Problem Set: A Nanobody on the Helices and Loop of CutA

The target is the divalent-cation tolerance protein CutA from a Candidatus Saccharibacteria bacterium, and the binder is a nanobody. The site poses a mixed chemical problem. Two helical stretches offer small greasy patches (V18, A22, I74) set among charged side chains (E15, E25, K26, K73), and a neighboring loop (H75 to D78) adds polar groups and exposed backbone. A binder must fill the greasy patches while satisfying the charges around them. Structures and outcomes here are all computed, the binding effects being predictions drawn from modelled interfaces, not measurements.

Target sequence: MRKLCYLTLTCDDSEKEVIANALLEKHLIVCAKFLPVNAMYWWQGSIANENEVMLFMESADDLFEEIERELKKIHSYDTFVLTQIAINNINEDARKWMEGELKTGEQ

Starting nanobody, the first incumbent: QVQLVESGGGLVQAGGSLRLSCAASGFTVSKAIMAWYRQAPGKEREWVAAITVRNSKTKYADSVKGRFTISRDNAKNTVYLQMNSLKPEDTAVYYCYVIWNSVYWGQGTQVTVSA

Predicted complex (target, then binder):
């Protein structure tokens, strides 16, 4: 049984759709939800404050490395954060839909 | 409608230079991921270079880093690939590649590098 996951990625609002399209077009994700966020983080000894968009995406564990490689080609951040969150349980119809849309782990 | 017009390909000796152009219409190049791919005979298309949306950051495949430069001219709505120190292994069809509201490919321009 394929291990399904959520992936999270933050980006600038101007790039949310082109990033989502890059991953959807290759069937690396099934869905991208855009969540406006306000972020605070340590930067050069101070706390910075910035508005971003979080992409909340549905995918599979075995696609993580390919997704990272694609993002390295197109993401404008020097360092982006891509996280994988395991899905412990999902309703059967959603599982079938995701497995039917996602790129197979072998190509 | 989106149109991509590639030009600048040709025959060049090893060590030489070429500049490829991808003139775009139907969208603004600064709002899209603009990239170049290439395909040598009998091989799969491979990514060469890209320029990002937000800060125009340039990205390169290891095989071309230091030799090729991607750039964007927003006034002409055109993306360039400056190819220096060309090698025979750079011989390929070069494609303009765009990610905007969908994915778009140019028709390709042949680059041939003779030994």
């Amino acid at each position: 049984m394929r291990k399904l996951c959520y992936l999270t990625l933050t980006c600038d609002d101007s790039e949310k759709e082109v990033i989502a399209n890059a991953l959807l077009e290759k069937h690396l994700i099934v869905c991208a939800k855009f969540l406006p966020v306000n972020a605070m983080y340590w930067w050069q000894g101070s706390i910075a404050n910035e508005n971003e968009v979080m992409l909340f995406m549905e995918s599979a564990d075995d696609l993580f490395e390919e997704i990272e490689r694609e993002l390295k080609k197109i993401h404008s951040y020097d360092t982006f954060v891509l996280t994988q969150i395991a899905i412990n349980n999902i309703n059967e119809d959603a599982r079938k839909w995701m497995e039917g849309e996602l790129k197979t782990g072998e190509q | 409608q989106v149109q991509l017009v590639e030009s600048g390909g040709g025959l060049v000796q090893a060590g030489g230079s070429l500049r490829l152009s991808c003139a775009a219409s139907g969208f603004t190049v600064s709002k899209a991921i603009m990239a170049w791919y290439r395909q040598a005979p009998g091989k799969e298309r491979e990514w060469v270079a890209a320029i990002t949306v937000r800060n125009s950051k340039t990205k390169y495949a290891d095989s071309v880093k230091g030799r090729f430069t991607i750039s964007r001219d927003n006034a002409k709505n055109t993306v360039y690939l400056q190819m220096n120190s060309l090698k025979p292994e750079d011989t390929a069809v070069y494609y303009c590649y765009v990610i905007w509201n969908s994915v778009y490919w140019g028709q390709g321009t042949q680059v041939t590098v003779s030994a």

Residues are numbered sequentially along each chain.

1. Problem. I33 sits in CDR1 of the binder. Does the I33T mutant weaken or strengthen the predicted association with the target?
Solution. It weakens it, by a large margin in the prediction, and the incumbent stays. I33 packs against V18 and I74 of the target; with T33, the model finds no dependable placement of the binder. A likely reason is that threonine brings a polar hydroxyl to a greasy patch.

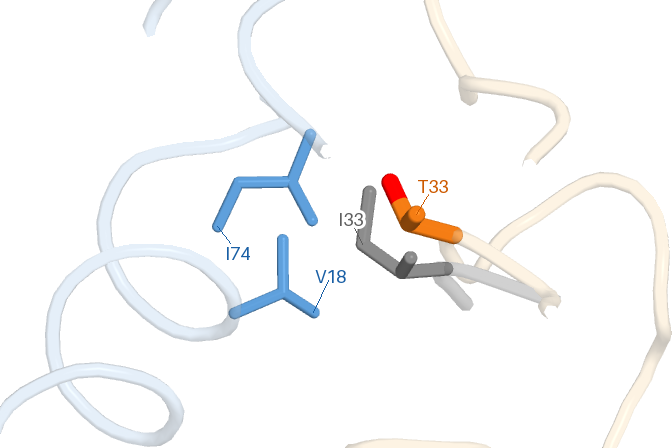
I33T laid onto the earlier design's pose, with the old side chain in gray, the new one in orange and target residues V18 and I74 in blue. Here and below, any dashes link polar atoms that lie close in one sampled model; only those that persist from model to model count as bonds in the text.

2. Problem. The same CDR1 position can stay greasy but lose a little bulk. Is I33V likely to make the binder stickier toward the target?
Solution. No, predicted stickiness is about unchanged, and the incumbent stays. V33 still packs on V18 and I74. Elsewhere, V53 gains S14 and K57 gains a hydrogen bond to the backbone of S76, while R54 and N55 each lose a hydrogen bond. Valine and threonine are close in size, so polarity probably matters more than the lost bulk.

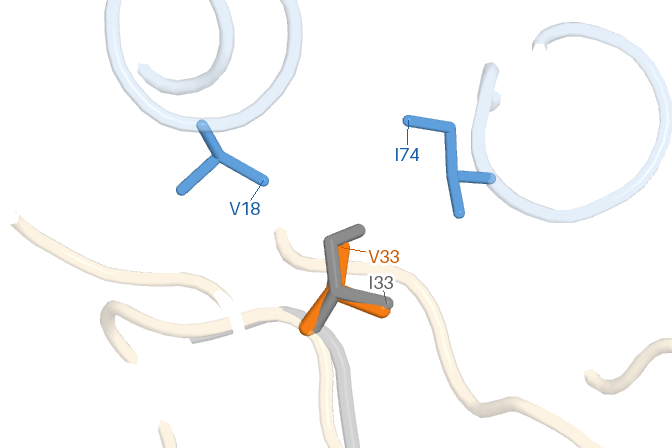
I33V beside target residues V18 and I74.

3. Problem. Y97 lies in CDR3. True or false: the Y97N mutant is predicted to bind the target less tightly than the incumbent does?
Solution. False; predicted binding is roughly equal, and the incumbent stays. Y97 only grazes K26 of the target, and N97 makes no lasting contact at all. The change probably costs little because the tyrosine contributes little here.

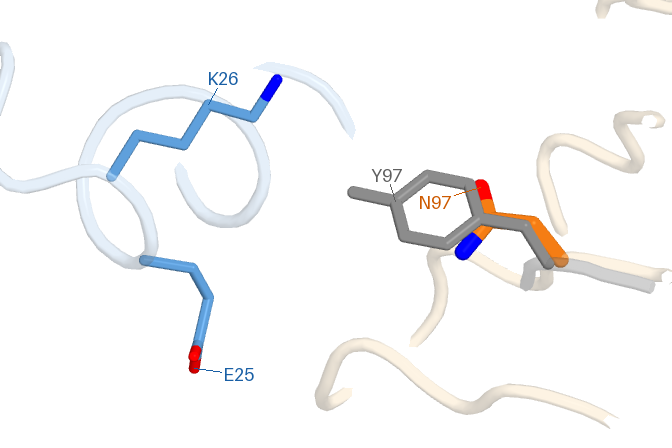
Y97N beside target residues E25 and K26.

4. Problem. I99 is also in CDR3. Estimate whether I99G improves, impairs or maintains predicted binding.
Solution. It likely impairs it, and severely; the incumbent stays. I99 packs on V18, N21 and A22 of the target's helix, whereas the G99 mutant yields no interface the model can trust. Glycine has no side chain to fill that greasy patch, which probably explains the loss.

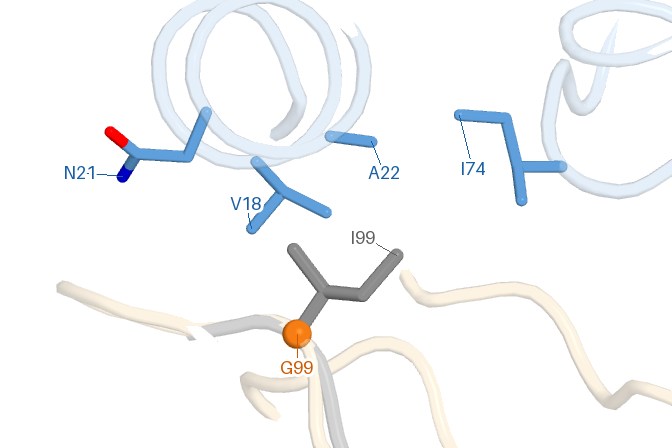
I99G beside target residues V18, N21, A22 and I74.

5. Problem. V103, near the end of CDR3, can be lengthened. Does the V103L mutant weaken or strengthen the predicted association?
Solution. It strengthens it, a plain predicted gain, and V103L becomes the incumbent. V103 packs on E25 alone; L103 packs on both E25 and K26. The larger greasy side chain probably covers more of these two residues. The gain comes despite lost contacts elsewhere: T52 with I74, N55 with the backbone of S76, and I99 with N21.

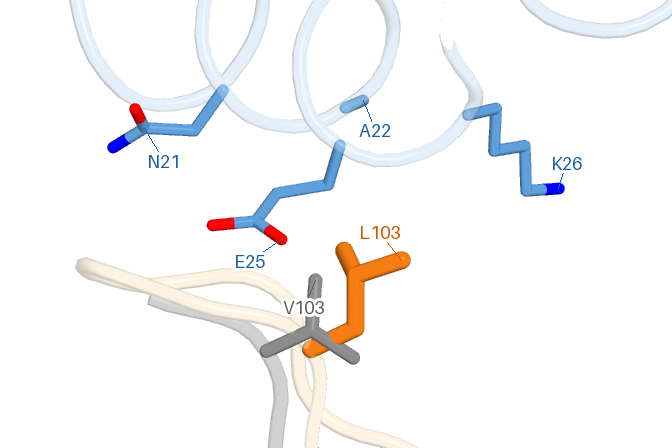
V103L beside target residues N21, A22, E25 and K26.

6. Problem. T52 is in CDR2. Is T52G, made on the L103 incumbent, likely to make the binder stickier toward the target?
Solution. No, it is likely far less sticky, and the incumbent stays. T52 packs on S76 of the target loop; G52 leaves the model without a reliable complex. Glycine removes the packing side chain and loosens the backbone, and either could contribute.

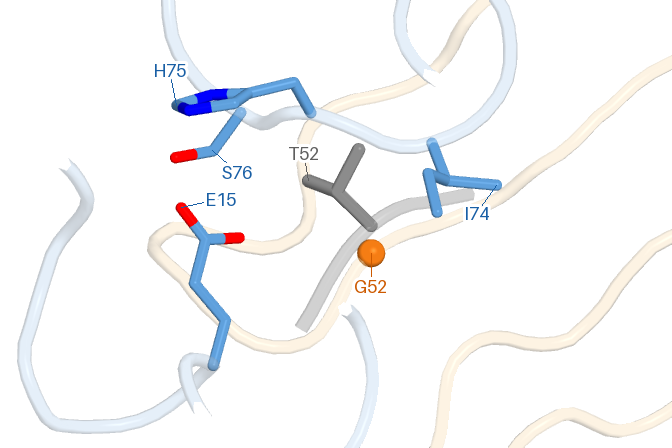
T52G beside target residues E15, I74, H75 and S76.

7. Problem. L103 faces one acidic and one basic target residue. True or false: the L103R mutant is predicted to bind less tightly than the incumbent does?
Solution. True, it is predicted to bind much less tightly, and the incumbent stays. L103 packs on E25 and K26, but R103 gives no credible pose. Arginine could in principle pair with E25; its charge is also repelled by K26, which may be what counts.

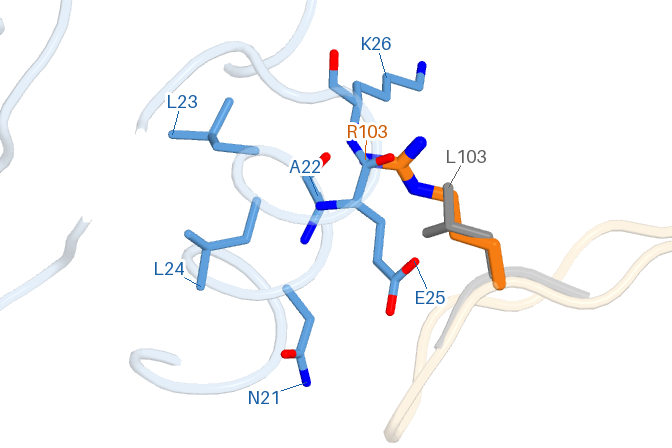
L103R laid onto the earlier design's pose, with target residues N21, A22, L23, L24, E25 and K26.

8. Problem. Two changes arrive together, I33F in CDR1 and S102L in CDR3. Estimate whether the pair improves, impairs or maintains predicted binding.
Solution. It likely impairs it, heavily, and the incumbent stays. I33 packs on V18 and I74, while S102 makes only marginal contact with E25. With F33 and L102, no convincing interface is predicted. Phenylalanine may be too bulky for its patch, but the pair does not show which change does the harm.

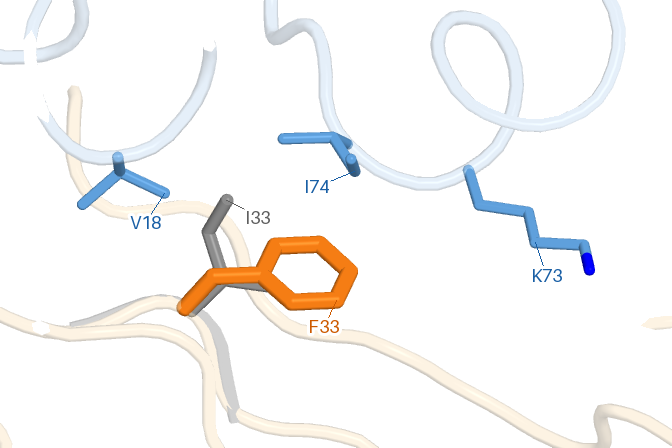
I33F beside target residues V18, K73 and I74.

9. Problem. Two CDR2 residues change at once, T52N and K59M. Does this mutant weaken or strengthen the predicted association?
Solution. It weakens it greatly, and the incumbent stays. T52 packs on S76; K59 packs on K73 and hydrogen-bonds to the backbone of K72 and H75. With N52 and M59, the model cannot settle on an interface. Methionine cannot replace lysine's hydrogen bonds, a plausible part of the loss, though the share due to T52N is unknown.

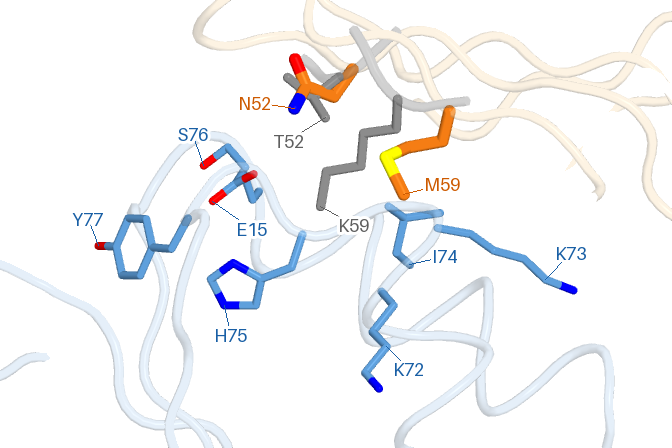
K59M and T52N beside target residues E15, K72, K73, I74, H75, S76 and Y77.

10. Problem. In CDR3, S102R is combined with L103V, which restores the original valine. Is this mutant likely to make the binder stickier toward the target?
Solution. No, it is likely less sticky, a plain predicted loss, and the incumbent stays. V103 keeps E25 but gives up K26, and R102 makes only glancing contact with N21 and E25. N55 regains the backbone of S76 and I99 regains N21. Undoing the helpful leucine could account for the loss; the effect of S102R is not isolated.

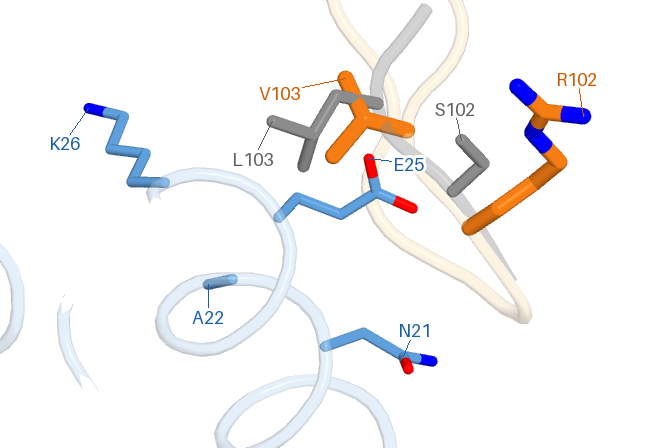
L103V and S102R beside target residues N21, A22, E25 and K26.

11. Problem. T52 in CDR2 can also grow long and charged. True or false: the T52R mutant is predicted to bind less tightly than the incumbent does?
Solution. True, it is predicted to bind far less tightly, and the incumbent stays. T52 packs on S76, but R52 produces no pose worth trusting. Arginine's size and charge probably suit this spot poorly.

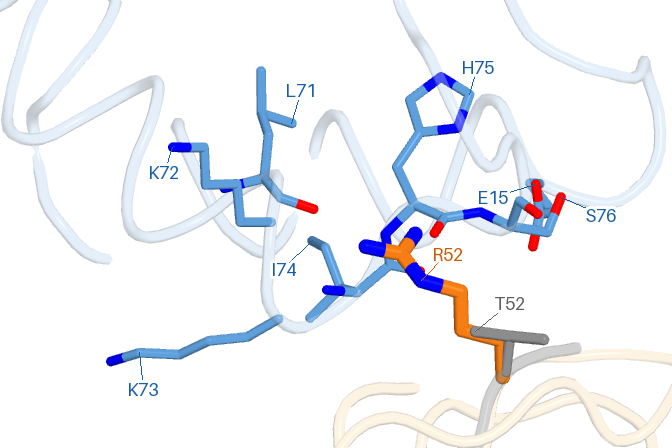
T52R laid onto the earlier design's pose, with target residues E15, L71, K72, K73, I74, H75 and S76.

12. Problem. I33M in CDR1 is paired with K59R in CDR2. Estimate whether the pair improves, impairs or maintains predicted binding.
Solution. It likely impairs it, by a wide margin, and the incumbent stays. I33 packs on V18 and I74; K59 packs on K73 and bonds to the backbone of K72 and H75. Neither M33 nor R59 can be assigned contacts, since the predicted complex is unreliable. This mutant alone cannot say which change is at fault.

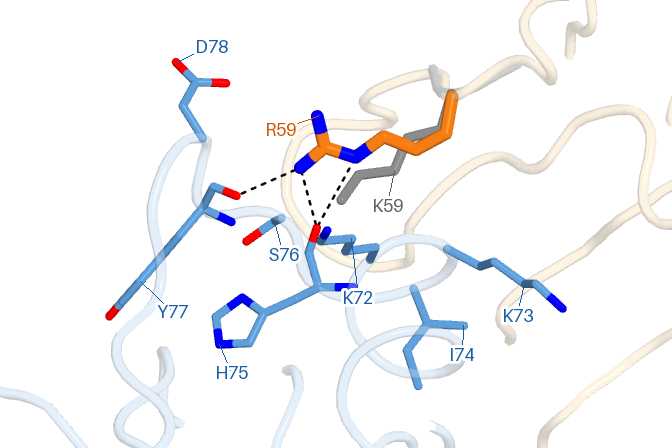
K59R beside target residues K72, K73, I74, H75, S76, Y77 and D78.

13. Problem. K59R returns, now with I33V. Does this mutant weaken or strengthen the predicted association?
Solution. It strengthens it, a plain predicted gain, and both changes pass into the incumbent. V33 keeps V18 and I74. R59 keeps K73, hydrogen-bonds to the backbone of H75, S76 and Y77, and forms a salt bridge with D78. T52 gains I74 and V53 gains V18, while R54 stops packing on E15 and Y77. Arginine's added hydrogen-bonding capacity probably helps, though the pair shares the credit. Since the previous mutant differs only at position 33, methionine there looks like its problem.

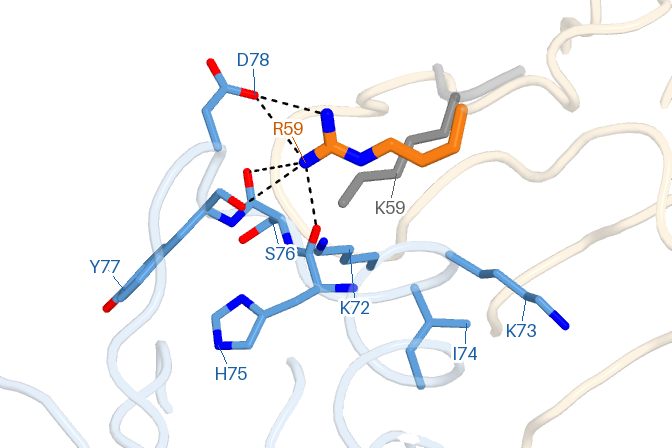
K59R beside target residues K72, K73, I74, H75, S76, Y77 and D78.

14. Problem. Neighbors in CDR3 change together, S102Y and L103K. Is this mutant likely to make the binder stickier toward the target?
Solution. No, it is likely far less sticky, and the incumbent stays. In the incumbent, S102 hydrogen-bonds to E25 and L103 packs on E25; with Y102 and K103, no firm interface is predicted. Lysine, like arginine before it, puts a positive charge near K26, a possible cause, but S102Y is not separated from it.

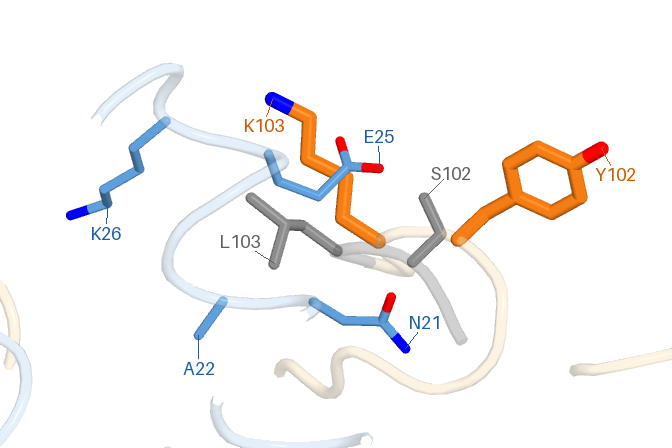
L103K and S102Y beside target residues N21, A22, E25 and K26.

15. Problem. T52 can instead become large and aromatic. True or false: the T52F mutant is predicted to bind less tightly than the incumbent does?
Solution. True, it is predicted to bind much less tightly, and the incumbent stays. T52 now packs on I74 and S76, while F52 leaves no dependable pose. The ring is probably too bulky here, even with greasy I74 close by.

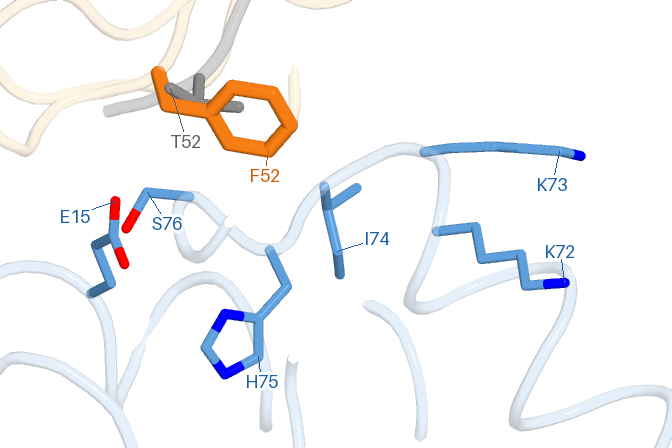
T52F beside target residues E15, K72, K73, I74, H75 and S76.

16. Problem. R54 in CDR2 carries a full positive charge. Estimate whether R54H improves, impairs or maintains predicted binding.
Solution. It likely improves it, plainly, and R54H joins the incumbent. R54 packs on D12 and S76, with a salt bridge to D12 and a hydrogen bond to S76. H54 gives up both for a hydrogen bond to D12 and packing on D12, E15 and S76, and V53 gains S14. The smaller, aromatic histidine may pack better, but the contacts do not fully explain the gain.

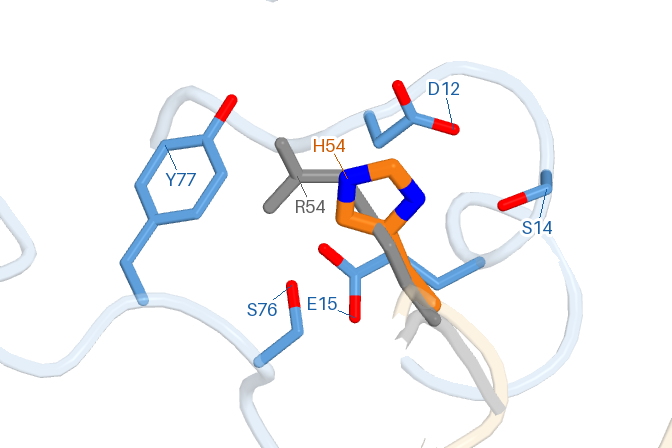
R54H beside target residues D12, S14, E15, S76 and Y77.

17. Problem. V33, in CDR1, can be replaced by the largest side chain. Does the V33W mutant weaken or strengthen the predicted association?
Solution. It weakens it greatly, and the incumbent stays. V33 packs on V18 and I74. W33 keeps I74 and gains K73, including a hydrogen bond to its backbone, but loses V18. T52 also loses I74, and L103 loses K26. Tryptophan's bulk probably disturbs the surrounding fit.

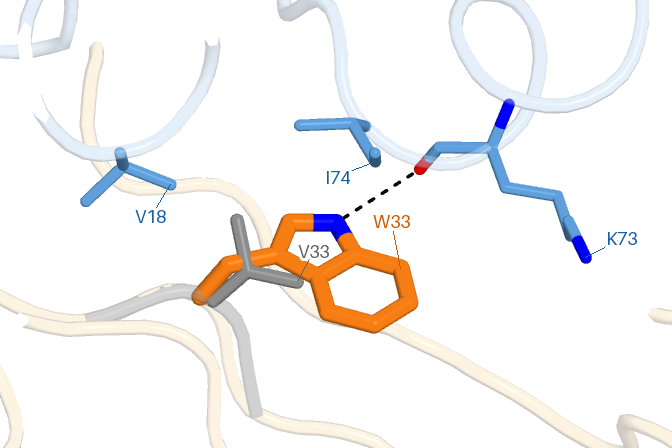
V33W beside target residues V18, K73 and I74.

The overall best is therefore the incumbent carrying V103L, I33V, K59R and R54H, predicted to bind far better than the starting nanobody.

Final sequence: QVQLVESGGGLVQAGGSLRLSCAASGFTVSKAVMAWYRQAPGKEREWVAAITVHNSKTRYADSVKGRFTISRDNAKNTVYLQMNSLKPEDTAVYYCYVIWNSLYWGQGTQVTVSA

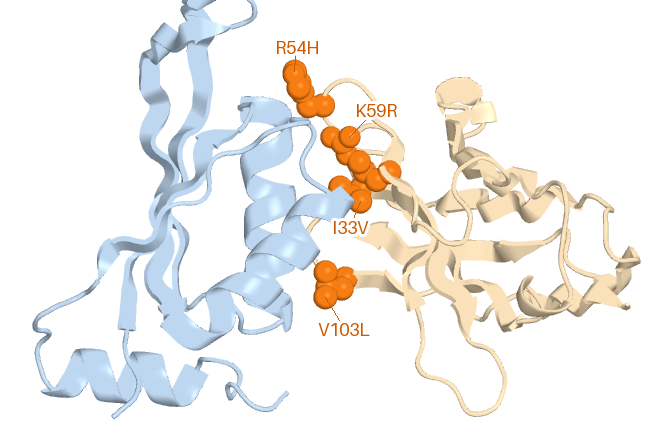
The whole final complex, with the target pale blue, the binder pale orange and the side chains that differ from the start shown as orange spheres.

What does this target want from a binder? The predictions favor a compact, greasy side chain at position 33, against V18 and I74: isoleucine and valine serve, threonine and tryptophan do not, and methionine and phenylalanine look doubtful from paired changes. Position 99 needs a greasy side chain over V18 and A22; glycine fails. Position 103 favors leucine over valine beside E25 and K26, and positive charge there is best avoided. Position 52 favors threonine near I74 and S76, since glycine, arginine and phenylalanine all fail and asparagine fails in a pair. Position 59 favors a long, basic side chain that reaches the loop backbone, with arginine promising but never tested alone. Position 54 favors histidine near D12 and E15. Position 97 tolerates change, at least to asparagine. W47, K57 and W100 also touch the target in the final model, but they are never varied, so their importance remains open.